# Side-chain changes in a nanobody against a Deinococcus nuclease inhibitor

The target was a nuclease inhibitor from Deinococcus: MLDVFASPPQGIQEAPHDPRLSAAGHQVALRAINLTCATDERSLMQELMRGLSVPLEATQSWDHLLAALTQPEQAERYGVLLQGYRDFCYRQRRLCDQMDAVLTEAQRILAAQNKQMYLLAAYAEADPKHF

The starting nanobody, numbered sequentially along its chain, was: QVQLQESGGGLVQAGDSLRLSCTTSGSDISIYTMGWFRQAPGEEREFGASISSAGSTNYADSVKGRFTISRDNAKNTVYLQMNSLKAEDTAVYYCAAGFYDYRTGRPSYIYWGQGTQVTVSS

Folding the sequences together gives this model.
Amino acid sequence: MLDVFASPPQGIQEAPHDPRLSAAGHQVALRAINLTCATDERSLMQELMRGLSVPLEATQSWDHLLAALTQPEQAERYGVLLQGYRDFCYRQRRLCDQMDAVLTEAQRILAAQNKQMYLLAAYAEADPKHF
Amino acid sequence: QVQLQESGGGLVQAGDSLRLSCTTSGSDISIYTMGWFRQAPGEEREFGASISSAGSTNYADSVKGRFTISRDNAKNTVYLQMNSLKAEDTAVYYCAAGFYDYRTGRPSYIYWGQGTQVTVSS
Repeated sequence: MLDVFASPPQGIQEAPHDPRLSAAGHQVALRAINLTCATDERSLMQELMRGLSVPLEATQSWDHLLAALTQPEQAERYGVLLQGYRDFCYRQRRLCDQMDAVLTEAQRILAAQNKQMYLLAAYAEADPKHF
Repeated sequence: QVQLQESGGGLVQAGDSLRLSCTTSGSDISIYTMGWFRQAPGEEREFGASISSAGSTNYADSVKGRFTISRDNAKNTVYLQMNSLKAEDTAVYYCAAGFYDYRTGRPSYIYWGQGTQVTVSS
């Protein structure tokens, strides 16, 4: 049984079976992104901005999302739970690659600030209502 | 890490045009704001042009109307078309990648190329 929160973040990792309980034990706040209904760039950006509480509704671009993820006000440790990740990336490979690039770049930038952003791939059976 | 490589520099005559390219490896440029900067001998590096991930452009007054920045995300490449070149445009030109900085209202650049020399003779 992997304890992903016991080590520094290392790219996009498979979510633990009970990520909320494990994250709480490590003082990691989880932010869920529901990818199951994302079908194009607009719907994907809306899910990302909603789940990450980004107030930039008028500017839906990758460079603004990257900026929002790396603002100085960000928590020292938090996690992003990508629900439906595998099915989304099968359906929407280009958008998945762009999302992965932005999230992993944000993770690298935050790591340089001694901050830990975990990126967790969860599949559709995870219940998003508990986030 | 993101690597940026400029090309297309050289020696040209005043009034000529030149197109610089900047190719990116290690990441997808579609997620960044891209910019071109230049540094003449003995001077500080100065902003030339930028293009956001959504395609919005911004230019320094000294180059507005003569230079055009563009991007081709499928080729992981950003371009600077320089028309009506002047001797004052002689500089090392740098490609840069970054993202919007809400505190300043301008991009913050974190990756830089090594530069390409542009020399404009009379």

All structures and outcomes below came from computation, and none was measured in the laboratory.

## Round 1: Ile29Leu

Ile29Leu, in the binder's CDR1 loop, gave a better predicted binder, which became the template for the next change. Neither side chain made lasting contact with the target, so the contacts did not explain the gain. Leucine may have suited the shape of the loop better.

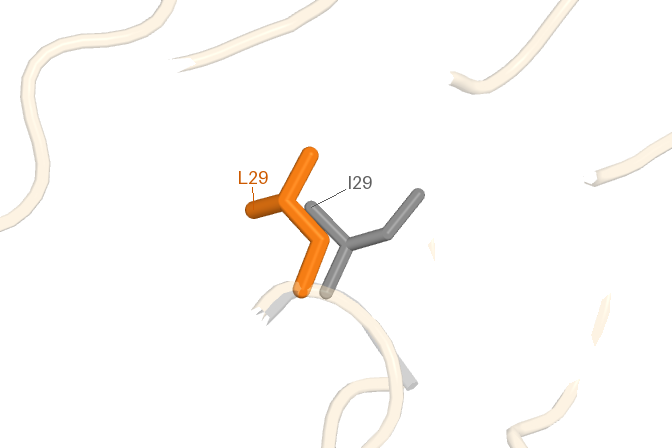
Ile29Leu, with the old side chain gray and the new one orange; target residues, blue in other close-ups, are too distant to appear. Throughout, dashed lines are the polar contacts of just the one model drawn; some don't hold up in repeat predictions, and the text doesn't count them.

## Round 2: Ser52Glu and Phe99Thr

Ser52Glu in CDR2 and Phe99Thr in CDR3 were together superior by the score, and both entered the template. Phe99 had rested against the target's helical residues Asp63, Leu66, Ala67 and Ile109, of which the smaller threonine retained only Leu66. Ser52 had grazed target Asp63, whereas glutamate placed a like charge beside it. Binder Tyr102 also lost its packing against target His64.

Reduced packing and possible repulsion offered no obvious reason for a gain, and this round alone could not separate the two changes.

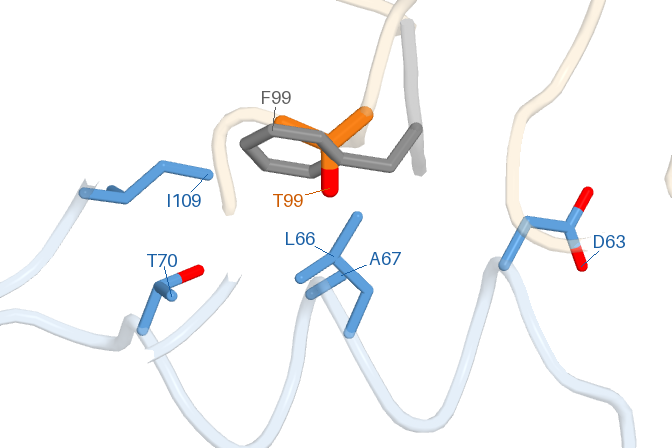
Phe99Thr, with target residues Asp63, Leu66, Ala67, Thr70 and Ile109.

## Round 3: Ser108Thr

Ser108Thr in CDR3 left predicted binding about the same and was not adopted. Neither residue engaged the target steadily, so the added methyl group presumably had nothing there to act on.

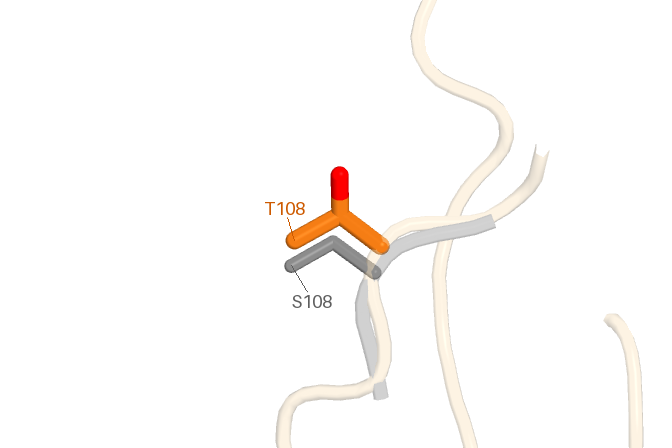
Ser108Thr, with no target residue near enough to be drawn.

## Round 4: Ile31Gln and Tyr32His

With Ile31Gln and Tyr32His in CDR1, the nanobody was predicted to bind far more weakly, and the template stood. Ile31 had nestled against target Trp62, Ala101, Val102 and Glu105, its backbone hydrogen-bonded to that of Asp63. Tyr32 had lain against target Leu66 and Glu105 and formed a hydrogen bond with the latter.

The variant could not be placed reliably on the target, so its contacts were unknown. A polar amide probably suited the largely hydrophobic patch poorly, and histidine lacks tyrosine's reach, but either change could have caused the loss.

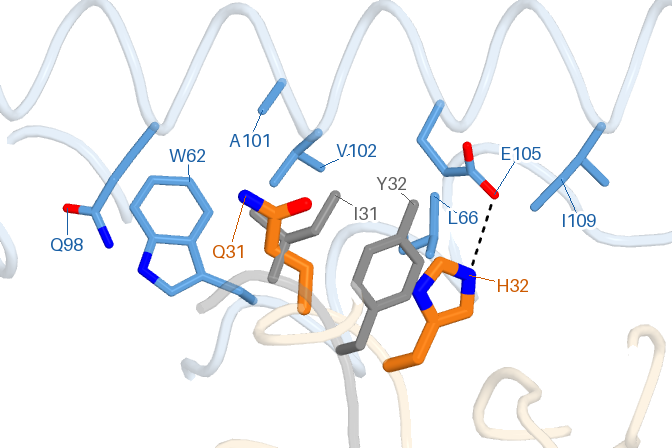
Ile31Gln and Tyr32His, with target residues including Trp62, Leu66, Ala101, Val102 and Glu105.

## Round 5: Arg106Gly

The CDR3 change Arg106Gly was level with the template by the score and was set aside. Neither arginine nor glycine had a persistent partner on the target. Binder Thr99 gained a hydrogen bond to the backbone of target Ala67, without evident net benefit.

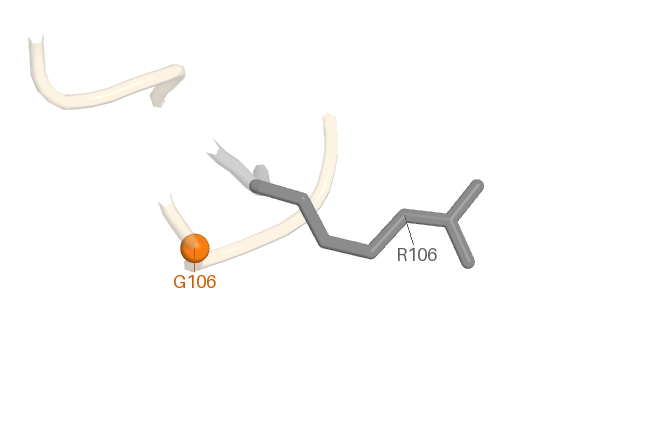
Arg106Gly, with no target residue within drawing range.

## Round 6: Tyr111Ile

Tyr111Ile in CDR3 produced a much poorer predicted binder and was discarded. The tyrosine had both leaned on target Glu105 and hydrogen-bonded to it, while isoleucine only brushed Glu105 and Arg108 on the same helix. The shorter, nonpolar side chain could supply neither the ring nor the hydroxyl, leaving open which mattered more.

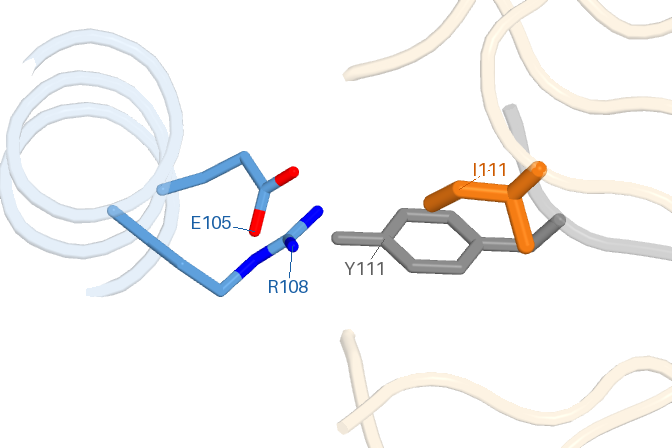
Tyr111Ile, with target residues Glu105 and Arg108.

## Round 7: Tyr32Arg and Glu52Gln

The combination of Tyr32Arg and Glu52Gln was far inferior by the score, and neither change was kept. The nanobody adopted a different pose. Whereas Tyr32 had engaged target Leu66 and Glu105, Arg32 lay against target Asp97, formed salt bridges with Asp97 and Asp100, and approached the like charge of Arg93. Gln52 lacked the charge that Glu52 had placed near target Asp63, but found no stable contact.

The new salt bridges evidently did not compensate for leaving the original arrangement, although the shift could not be assigned to either change alone.

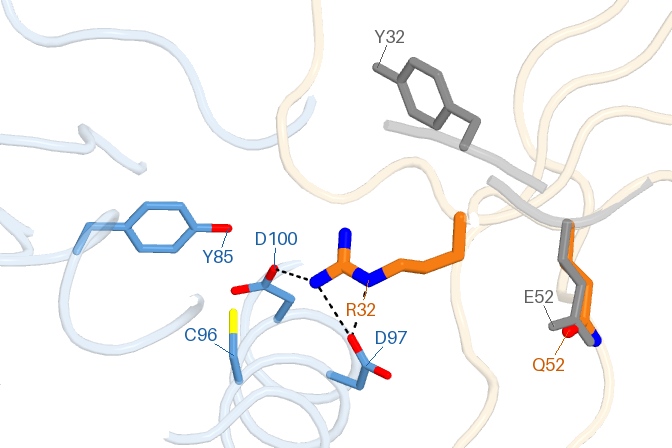
Tyr32Arg and Glu52Gln, with the old binder laid onto the new pose, and target residues Tyr85, Cys96, Asp97 and Asp100.

## Round 8: Glu52Ser

The reversion Glu52Ser was predicted to bind about as tightly as the template, which therefore kept its glutamate. Serine removed the like charge near target Asp63 and touched that residue only lightly, and binder Tyr102 regained its packing on target His64.

This variant differed from the round 1 design only by Phe99Thr, which pointed to threonine as the source of the gain in round 2. The phenyl ring may have been too bulky for that part of the interface.

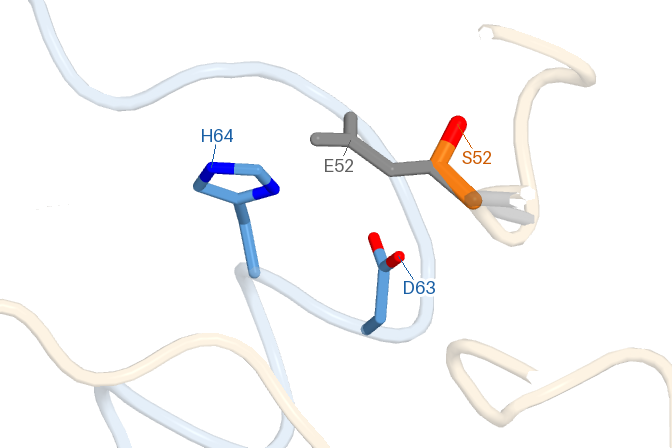
Glu52Ser, with target residues Asp63 and His64.

## Round 9: Ser30Asp and Ile31Val

Ser30Asp with Ile31Val made a far poorer predicted binder, leaving the template as it was. Ser30 had hydrogen-bonded to target Gln98, next to where Ile31 covered the target's Trp62, Ala101 and Val102. No dependable binding geometry emerged for the variant. Aspartate may have been costly to bury, or valine too short to fill the patch, but the two effects were not separated.

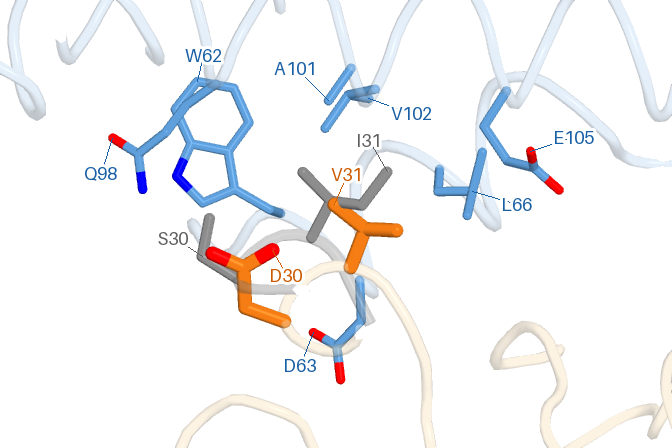
Ser30Asp and Ile31Val, with target residues including Trp62, Gln98, Ala101 and Val102.

## Round 10: Asp28Ser

Asp28Ser in CDR1 was inferior by the score and was dropped. In the template, Asp28 only skimmed target Gln98 and Ala101, and serine kept just the faint contact with Ala101. That difference explained little. In the starting model, however, Asp28 had formed a salt bridge with target Arg94, so a lost electrostatic attraction was a plausible cause.

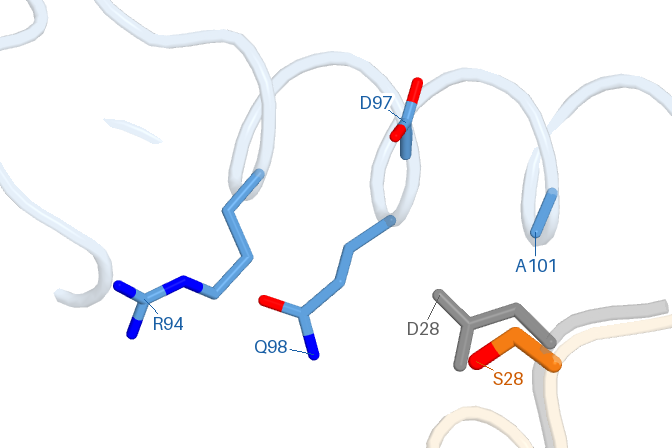
Asp28Ser, with target residues Arg94, Asp97, Gln98 and Ala101.

## Round 11: Tyr111Phe

After Tyr111Phe, the design was predicted to bind much more weakly, so tyrosine stayed. Phenylalanine lost both the hydrogen bond and the close packing with target Glu105, making only glancing contact with Glu105 and Arg108, as isoleucine had. Since only the hydroxyl was removed, its bond to the carboxylate probably held the ring against the helix.

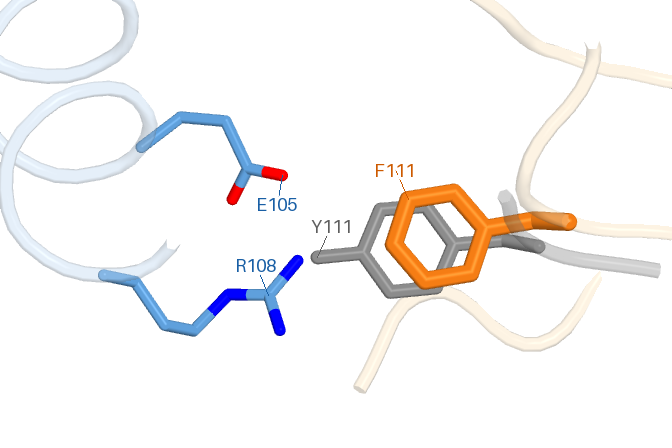
Tyr111Phe, with target residues Glu105 and Arg108.

## Round 12: Thr33Leu

The CDR1 variant Thr33Leu was predicted to bind more tightly and became the template. Thr33 had hydrogen-bonded to target Asp63, which leucine scarcely reached. New hydrogen bonds appeared in CDR3 instead, from Thr99 to the backbone of target Asp63 and Ala67, and from Tyr100 to Asp63. The benefit therefore seemed indirect: leucine may have freed Asp63 for another partner or helped CDR3 settle against the helix.

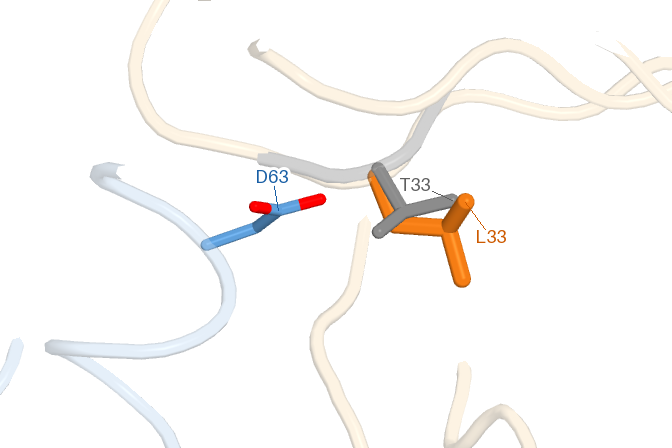
Thr33Leu, with target residue Asp63.

## Round 13: Tyr32Leu

Tyr32Leu proved far inferior by the score and was not carried forward. Tyr32 had joined packing on target Leu66 and Glu105 with a hydrogen bond to Glu105, whereas the leucine variant had no trustworthy placement. This single change showed that the tyrosine mattered in its own right, probably because an aliphatic side chain could replace neither its flat ring nor its hydroxyl.

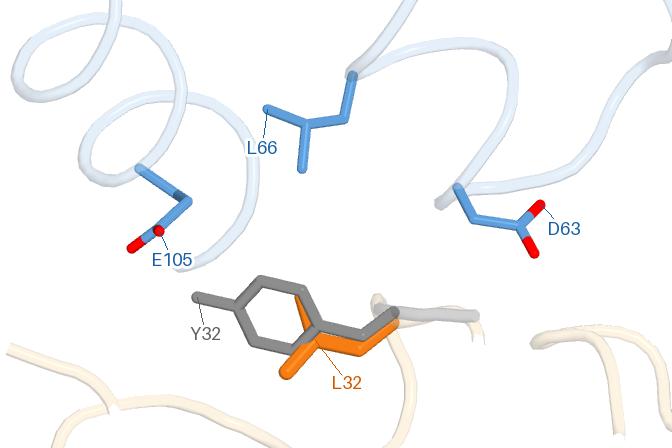
Tyr32Leu, with target residues Asp63, Leu66 and Glu105.

## Round 14: Tyr100Arg

Tyr100Arg in CDR3 yielded a poorer predicted binder and was rejected. Tyr100 had hydrogen-bonded to target Asp63 while lying across Asp63, His64 and Ala67. Arginine kept only the His64 contact and formed no salt bridge with Asp63, despite its opposite charge.

Binder Thr99 also lost its hydrogen bonds to the target backbone. Binder Leu33, Thr99 and Tyr102 gained packing on target Asp63, Ala67 and Pro55, respectively, and binder Glu52 no longer sat close to Asp63, but these adjustments apparently fell short.

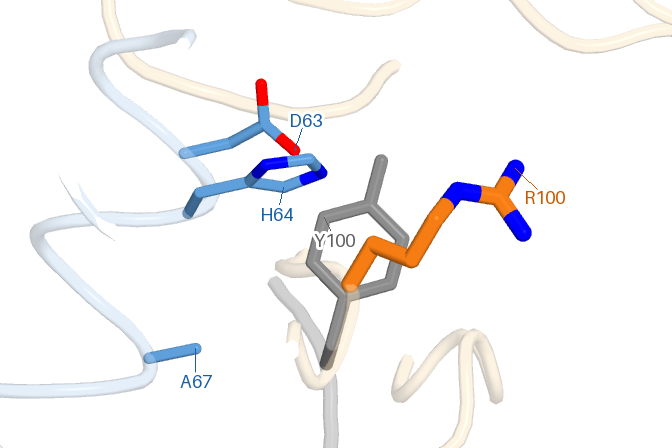
Tyr100Arg, with target residues Asp63, His64 and Ala67.

## Round 15: Tyr100Leu

With Tyr100Leu, predicted binding was far weaker, and the template was retained. Like arginine, leucine packed only against target His64, and binder Thr99 again exchanged its hydrogen bonds to the target backbone for packing on Ala67. Binder Tyr102 lost target Ala67 and gained Ala58, while binder Arg103 acquired a hydrogen bond to target Gln71. The losses shared by both replacements suggested that Tyr100 also positioned its neighbour Thr99.

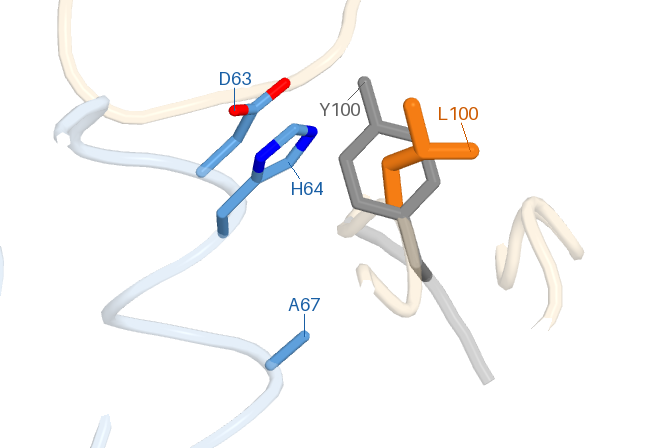
Tyr100Leu, with target residues Asp63, His64 and Ala67.

## The resulting design: Ile29Leu, Thr33Leu, Ser52Glu and Phe99Thr

The best design was the template from round 12: QVQLQESGGGLVQAGDSLRLSCTTSGSDLSIYLMGWFRQAPGEEREFGASIESAGSTNYADSVKGRFTISRDNAKNTVYLQMNSLKAEDTAVYYCAAGTYDYRTGRPSYIYWGQGTQVTVSS

It was a far better predicted binder than the starting nanobody, and its interface was modelled with confidence.

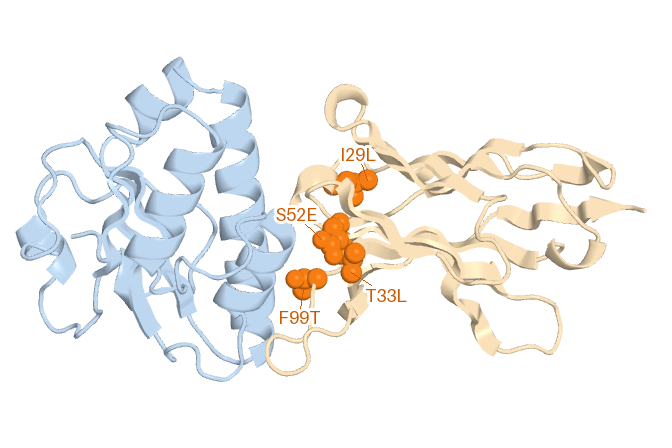
The final complex, with the target pale blue, the binder pale orange and the side chains that differ from the start as orange spheres.

## What the target asked of a binder

The predictions favored tyrosine at binder positions 32, 100 and 111. Each combined packing with a hydrogen bond to an acidic target residue, Tyr100 to Asp63 and the others to Glu105. In the final model, Tyr111 also engaged target Arg108. Aspartate was preferred to serine at binder position 28, near target Arg94. Ile31 on the hydrophobic patch and Ser30 beside target Gln98 were best left in place, although they were altered only in paired changes.

Binder Ser53, bonded to target Trp62 and Asp63, also belonged to the final interface, as did Tyr102 against target Ala67, Ala68 and Gln71, and Arg103 paired with target Glu73. Their requirements went untested.

The computed gains came from leucine at binder positions 29 and 33 and threonine at 99, none of which enlarged its own contact with the target when introduced. The alternatives tried singly at 52, 106 and 108 made little difference. The predictions argued against replacing the three tyrosines with aliphatic or positively charged residues where these were tried, against removing even the hydroxyl of Tyr111, and against assuming that an opposite charge would serve an acidic site better than a well-placed tyrosine.